The target is the LpdD-like chaperone-like domain-containing protein from Turicibacter, possibly a single domain of it.

Target sequence: MMQLSKLFHQHTISVKIQEIGNDLNICIFGGDEPHIGAVALGIPITLPHDPLTQTSSVSLMTVPGHKEDEFALRVARQLAKQLNKVIVVSCGIHIQDIKKEEIFQLSELLDDIINELLSVLA

Starting nanobody, numbered sequentially along the chain: EVQLVESGGGLVQPGGSLRLSCAASGSISYIFEQAWYRQAPGKGRELVAGILGSGKINYADSVKGRFTISRDNAKNTLYLQMNSLRPEDTAVYYCAFSVLSTEPGGPTLYWGQGTLVTVSS

Modelled complex:
């Protein structure tokens, strides 16, 4: 099990990573009333006629109206694609009265988390 | 166990400069981010600047061009050079290390005790 956290404004955003053989089960959570808002499954795909090009297929289950769907989808897609692993992401970040600029900043934080995880896990 | 100790705070006039230091002790396996936060009276704690493990640096908009974050990995020390200080920079400044932990229940975020910076004439 690997884990990290970071302060985002007045909230702690936490990431827990459970290895399941070669695959990863990832939980991203935080905020004032965290609860699961989205689950994404990323599956790596190598194109048959271009073995150097890797992408991913992502399945998403959501609670309607939550921004976690975008976060879970992005993390699952990128980690599955780049690590060539099956990735499950459960995301539950709730920040009451979150503003548009704060959603953008949280998105940038998640991009930083993705990039740092890739540097460690690749 | 990791301990962070800040130093370099004090009283300075507007337009002045200070350099904060954060010395880390203990064994750290992987650092995700080394950062400075600050907390002004009656306000929440806010990010001032951070360096990711990859070397990417982020600054709060309010300090861009005036503050410079840096680190010396050989000395396990994080720095914040603060130039052109303004009264609104008055706050307690905290050093924080976010780490990638491999132990269940292990610490993921370490804080120093804080160092007070007061900018007034």
């Amino acid at each position: 099990m690997m884990q990290l956290s970071k302060l985002f404004h007045q909230h702690t955003i936490s990431v827990k990573i459970q290895e399941i053989g070669n695959d990863l089960n990832i939980c991203i959570f935080g905020g004032d009333e965290p609860h699961i808002g989205a689950v994404a499954l990323g599956i790596p795909i190598t194109l048959p006629h271009d073995p150097l090009t890797q992408t991913s297929s992502v399945s998403l289950m959501t609670v309607p109206g939550h921004k976690e769907d975008e976060f879970a989808l992005r993390v699952a897609r990128q980690l599955a694609k780049q690590l060539n692993k099956v990735i499950v992401v459960s995301c539950g970040i709730h920040i009451q009265d979150i503003k548009k600029e704060e959603i953008f900043q949280l998105s940038e934080l998640l991009d930083d988390i993705i990039n740092e995880l890739l540097s460690v896990l690749a | 166990e990791v301990q962070l100790v800040e130093s370099g705070g004090g009283l300075v006039q507007p337009g002045g400069s200070l350099r904060l230091s954060c010395a880390a002790s203990g064994s750290i396996s992987y650092i995700f981010e080394q950062a400075w936060y600050r907390q002004a009276p009656g306000k929440g704690r806010e990010l001032v600047a951070g360096i990711l493990g990859s070397g990417k640096i982020n600054y709060a908009d309010s300090v861009k061009g005036r503050f410079t974050i840096s680190r010396d990995n050989a000395k396990n020390t994080l720095y914040l050079q603060m130039n052109s200080l303004r009264p609104e920079d008055t706050a307690v400044y905290y050093c924080a290390f976010s780490v990638l932990s491999t132990e269940p229940g292990g610490p993921t975020l370490y804080w120093g005790q804080g160092t007070l910076v007061t900018v007034s004439s």

All structures and changes in binding described here are computed, and none has been confirmed by measurement.

## Design 1: Glu33 to Tyr

Against the starting sequence, our initial parent, Glu33 to Tyr in CDR1 is predicted to leave the nanobody a far poorer binder. Glu33 lies against Lys6 on a target strand and forms a salt bridge with it. Tyrosine removes the charge and adds a bulky ring, either of which could be responsible. The variant has no reliable docked position, so its contacts cannot be read.

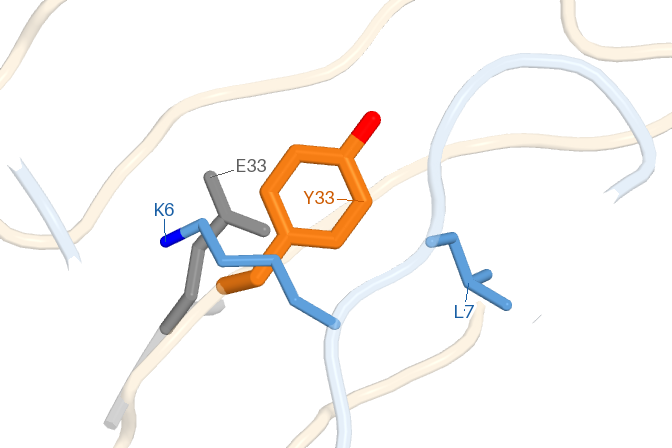
Glu33 to Tyr near target Lys6 and Leu7, with the old side chain in gray, the new one in orange and target residues in blue. Here and below, any dashes link polar atoms that lie close in one sampled model; the text follows the consensus of the predictions, so the two can differ.

## Design 2: Lys56 to His

The modelled interaction suffers badly when Lys56 in CDR2 becomes His. The lysine forms a salt bridge with Asp112 on a target helix, whereas histidine, shorter and mostly uncharged, makes no lasting contact. Elsewhere, binder Glu33 no longer rests against target Lys6, and framework Tyr37 loses its hydrogen bond to the backbone of target Leu7. Binder Tyr30 gains a hydrogen bond to target Ser119 and Ser101 settles against target Gln3, but these evidently do not compensate.

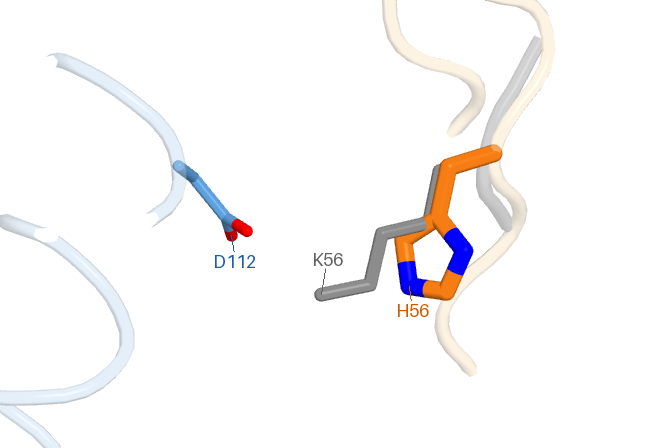
Lys56 to His, shown with target Asp112.

## Design 3: Glu33 to Met

Comparing Glu33 to Met with the parent sequence, the predicted advantage goes to the parent by a wide margin. Again the variant cannot be placed with confidence. Methionine is flexible and close to glutamate in size, so bulk alone is an unlikely explanation. What it shares with tyrosine is the inability to form a salt bridge with target Lys6, which suggests that the charge matters.

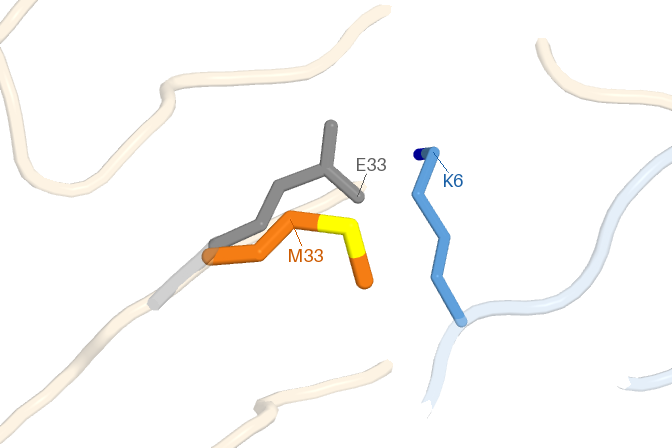
Glu33 to Met overlaid on the parent's pose, beside target Lys6.

## Design 4: Leu52 to Phe

With Leu52 to Phe in CDR2, the modelled complex seems about as tightly bound as before. Leucine lies across Asp112 and Glu116 of the target helix, and phenylalanine covers the same residues. This acidic surface apparently has room for a ring but offers it little extra, so the parent keeps Leu52.

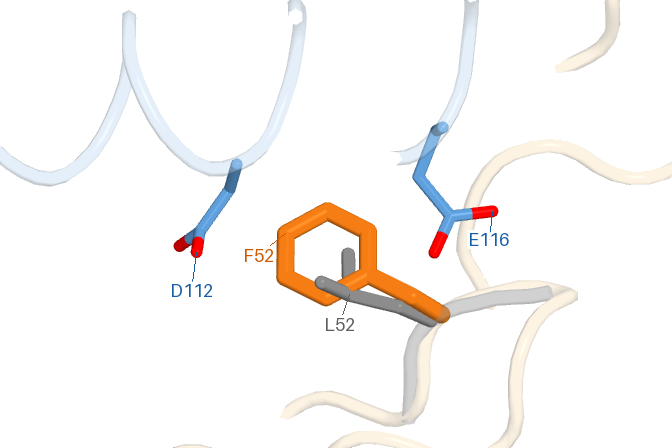
Leu52 to Phe alongside target Asp112 and Glu116.

## Design 5: Phe32 to Gly

For the Phe32 to Gly variant, the predicted affinity declines steeply. This CDR1 ring spans the target's strand and helix, contacting Leu4 on the former and Ile113 and Glu116 on the latter. Glycine only grazes Glu116.

The surrounding contacts rearrange too. Binder Glu33 gives up its salt bridge with target Lys6 and moves onto Leu7, hydrogen bonding to its backbone. Binder Tyr37 switches its hydrogen bond from the backbone of target Leu7 to that of His9, and framework Arg45 loses its backbone hydrogen bond to target Gln10. I read the ring as a hydrophobic anchor that also keeps its neighbours in register.

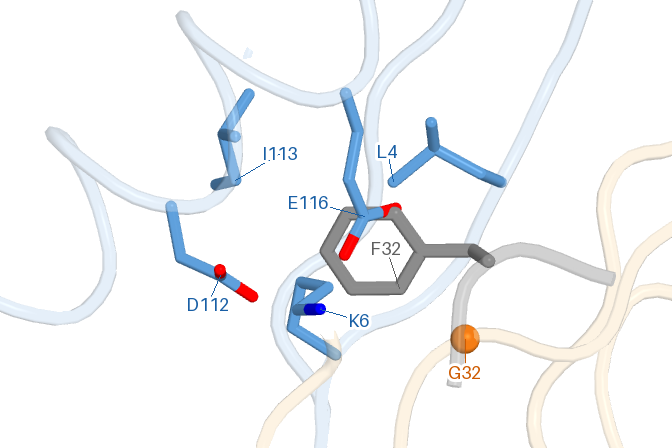
Phe32 to Gly, with target Leu4, Lys6, Asp112, Ile113 and Glu116.

## Design 6: Phe32 to Tyr

In the calculations, Phe32 to Tyr appears to compromise binding. Tyrosine keeps the helix contacts with target Ile113 and Glu116 but loses Leu4, and binder Ser98 loses its hydrogen bond to the backbone of target Ser5. The added hydroxyl is probably awkward in this partly hydrophobic site and shifts the ring away from the strand.

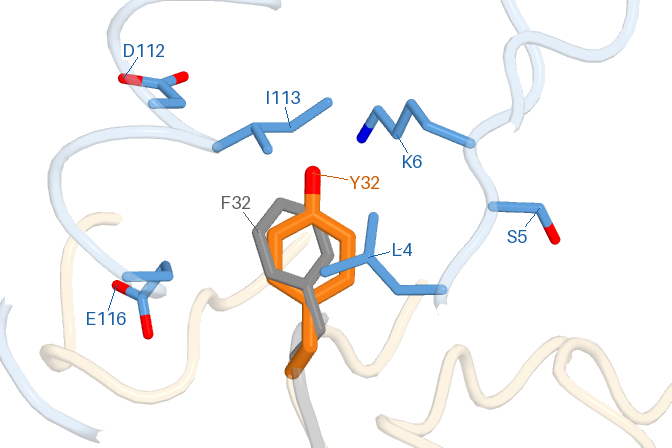
Phe32 to Tyr among target Leu4, Ser5, Lys6, Asp112, Ile113 and Glu116.

## Design 7: Phe32 to Met

Against the parent sequence, Phe32 to Met is predicted to give a poorer binder. Methionine contacts target Glu116 and Leu117 but misses Leu4 and Ile113. The binder's Leu109 picks up target Leu7, while its Glu33 loses packing with Lys6, Tyr37 its hydrogen bond to Leu7, and Leu52 its contact with Glu116. Hydrophobicity alone seems insufficient here: of the side chains tried, only phenylalanine bridges to target Leu4.

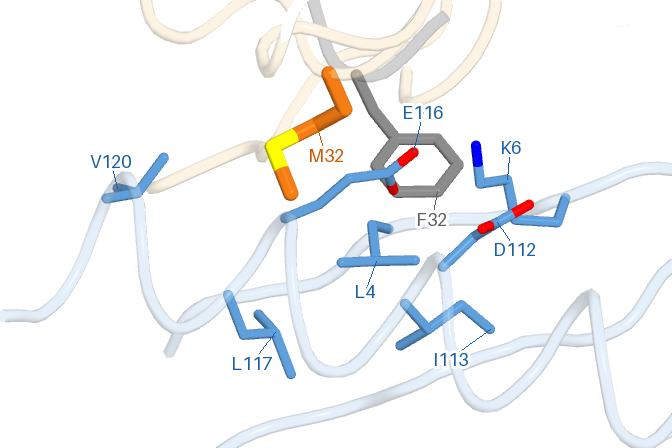
Phe32 to Met, with target Leu4, Lys6, Asp112, Ile113, Glu116, Leu117 and Val120.

## Design 8: Ser98 to Tyr

The computed interaction suffers severely with Ser98 to Tyr in CDR3. Serine hydrogen bonds to the backbone of target Ser5, which puts it very close to the strand. The variant adopts no dependable pose, plausibly because a ring cannot fit where that small hydroxyl sits.

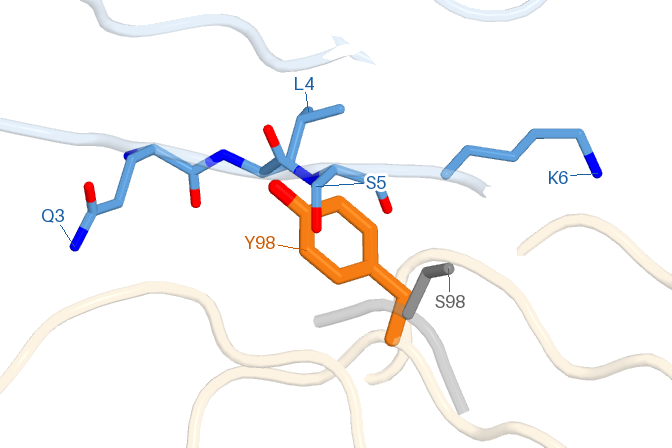
Ser98 to Tyr superimposed on the parent's pose, near target Gln3, Leu4, Ser5 and Lys6.

## Design 9: Ser98 to Ile

Between Ser98 to Ile and the parent sequence, predicted binding strongly favors the parent. This variant also lacks a trustworthy pose. Isoleucine is smaller than tyrosine, but it is branched and its side chain cannot hydrogen bond to target Ser5. Together, these mutations suggest that the position needs to be both small and polar, although they do not separate the two requirements.

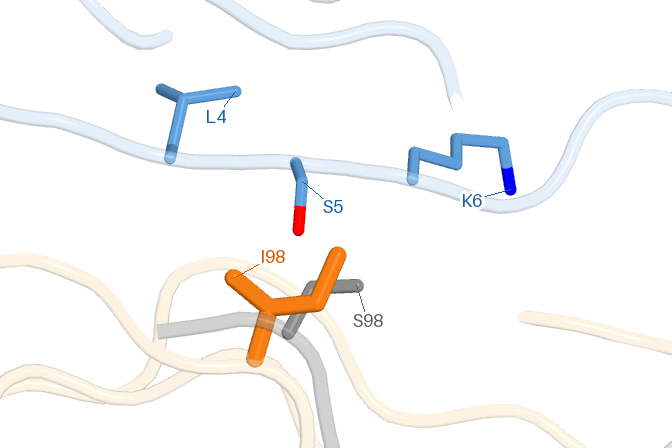
Ser98 to Ile superimposed on the parent's pose, near target Leu4, Ser5 and Lys6.

## Design 10: Leu100 to Phe

With Leu100 to Phe in CDR3, the modelled complex seems more tightly bound. Leucine contacts Met2, Gln3 and Leu4 on the target strand and Val120 on the helix. Phenylalanine gives up Gln3, keeps the others, and extends to Glu116 and Leu117. Binder Phe32 also gains contacts with the target's Lys6 and Leu109. The larger ring probably fills the hydrophobic groove between strand and helix more completely. This variant becomes the parent sequence.

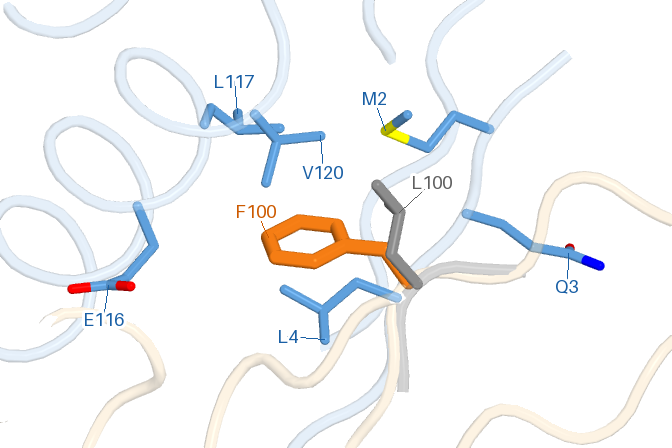
Leu100 to Phe among target Met2, Gln3, Leu4, Glu116, Leu117 and Val120.

## Design 11: Ser101 to Asn

For Ser101 to Asn in CDR3, the predicted affinity holds steady relative to the new parent. Both residues hydrogen bond to target Gln3, main chain to main chain, so exchanging one small polar side chain for another need not disturb the contact. Ser101 stays.

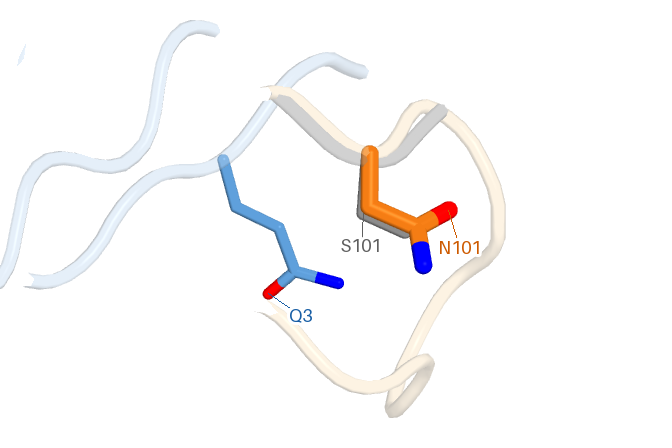
Ser101 to Asn next to target Gln3.

## Design 12: Pro104 to Leu

In the calculations, Pro104 to Leu appears to compromise binding severely. This CDR3 proline only brushes target Gln3, yet the variant has no well-defined placement on the target. Direct contacts do not explain that. Proline restricts the backbone, and it may hold the loop in the shape needed to meet the strand.

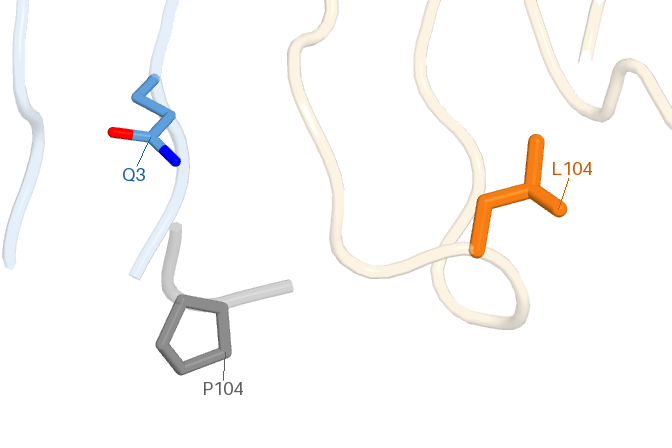
Pro104 to Leu overlaid on the parent's pose, beside target Gln3.

## Design 13: Thr108 to Ser

Against the parent sequence, Thr108 to Ser in CDR3 is predicted to make a better binder. Threonine lies along target Gln3, Leu4 and Ser5 and hydrogen bonds to Ser5. Serine loses the packing with Ser5 but keeps the rest and adds a hydrogen bond to the Ser5 backbone. Binder Gly106 gains a backbone hydrogen bond to target Gln3, while Asn58 in CDR2 loses its bond to target Asp112.

Removing the methyl group may let the hydroxyl sit more favorably against the strand. The mutation joins Phe100 in the parent sequence.

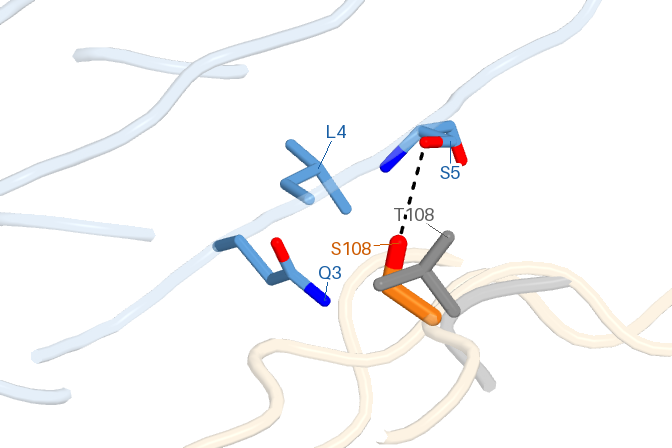
Thr108 to Ser alongside target Gln3, Leu4 and Ser5.

## Design 14: Tyr30 to Trp

The modelled interaction is essentially unaffected by Tyr30 to Trp in CDR1. Either ring rests on Val120 of the target helix, and the larger indole finds no additional partner. Covering that valine seems to be all either ring does, and Tyr30 is retained.

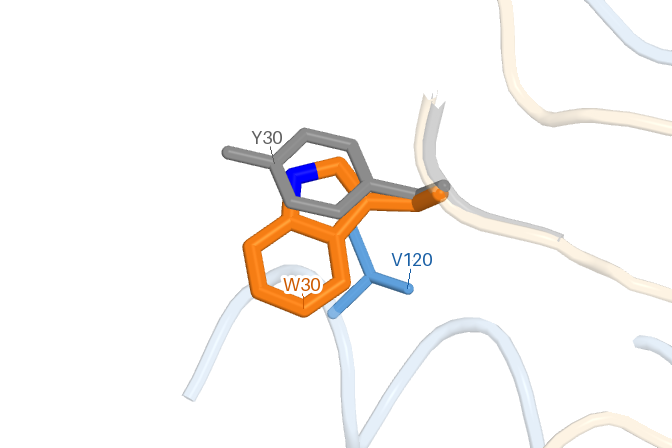
Tyr30 to Trp, shown with target Val120.

## Design 15: Gly53 to Tyr

Comparing Gly53 to Tyr with the parent sequence, the predicted advantage lies heavily with the parent. The backbone of this CDR2 glycine hydrogen bonds to target Glu116, whereas tyrosine loses that bond and makes only glancing contact. Glycine probably permits a close approach, or a loop conformation, that a large side chain prevents.

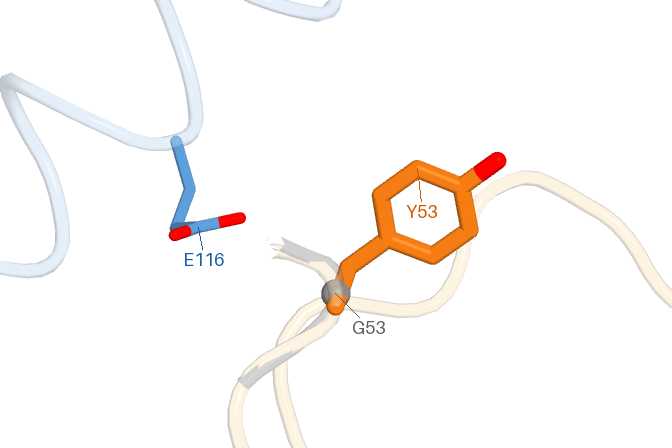
Gly53 to Tyr near target Glu116.

## Design 16: Ser101 to Tyr

With Ser101 to Tyr, the modelled complex seems much more loosely bound. The main-chain hydrogen bond to target Gln3 survives, so the contacts do not account for the loss. Since asparagine is tolerated here, the bulk of the ring may strain CDR3, but that is only an inference.

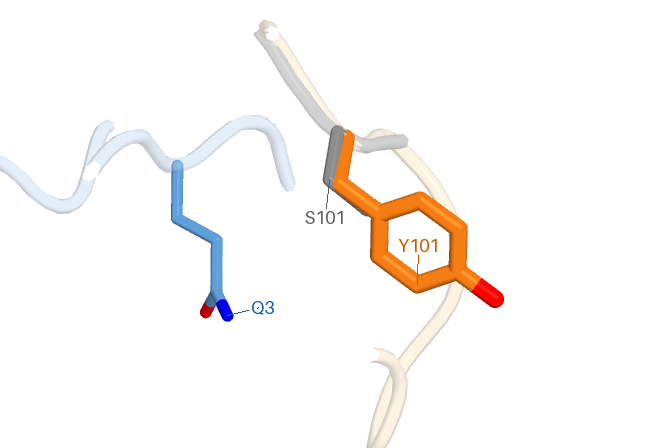
Ser101 to Tyr next to target Gln3.

## Design 17: Thr102 to Val

For Thr102 to Val in CDR3, the predicted affinity stays about level. These side chains have nearly the same shape, and both lean against target Met2. The hydroxyl seems to matter little here, and the parent keeps Thr102.

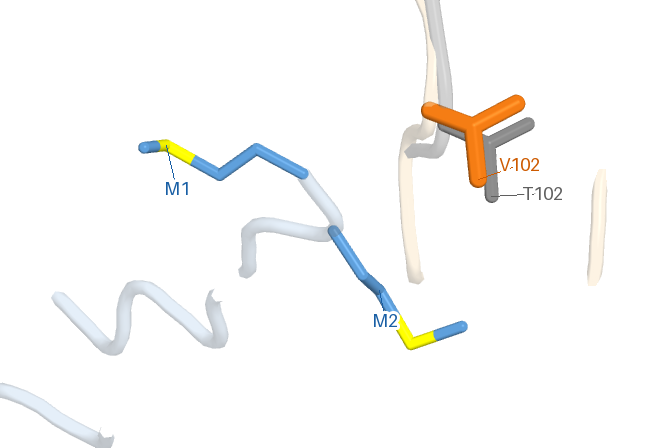
Thr102 to Val beside target Met1 and Met2.

## What the target wants

The best design overall carries Leu100 to Phe and Thr108 to Ser. It has a confidently modelled interface and is predicted to bind better than the starting nanobody.

Final sequence: EVQLVESGGGLVQPGGSLRLSCAASGSISYIFEQAWYRQAPGKGRELVAGILGSGKINYADSVKGRFTISRDNAKNTLYLQMNSLRPEDTAVYYCAFSVFSTEPGGPSLYWGQGTLVTVSS

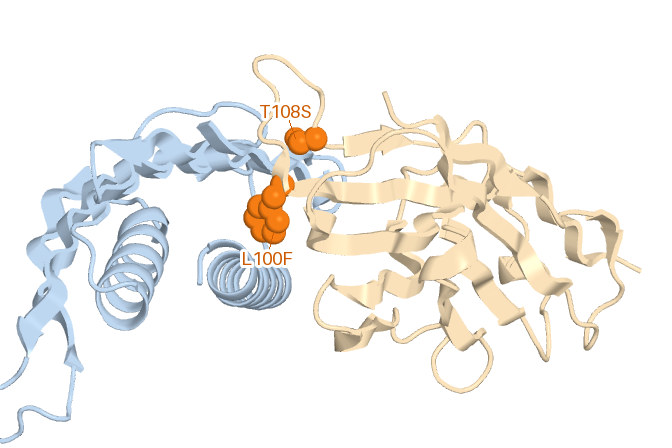
The final complex, with the target in pale blue, the binder in pale orange and the side chains that differ from the start as orange spheres.

The predictions favor a binder that fills the hydrophobic groove between the target's N-terminal strand and C-terminal helix. Phenylalanine at binder positions 32 and 100 does this best among the residues tried, with both rings reaching target Leu4. They also favor complementary charges on either side, Glu33 for target Lys6 and Lys56 for target Asp112.

Along the strand, small polar side chains are preferred: Ser98 and Ser108 hydrogen bond to target Ser5, while Ser or Asn at 101 pairs with Gln3 through the backbone. Gly53 and Pro104 are worth keeping, probably for loop geometry. Framework Tyr37, Arg45 and Trp111 contact target Leu7, though their contribution is untested, and positions 30, 52 and 102 accept the conservative changes tried without gain.

The predictions argue against removing either salt bridge, replacing Phe32 even with Tyr or Met, or putting bulky side chains at 53, 98 or 101.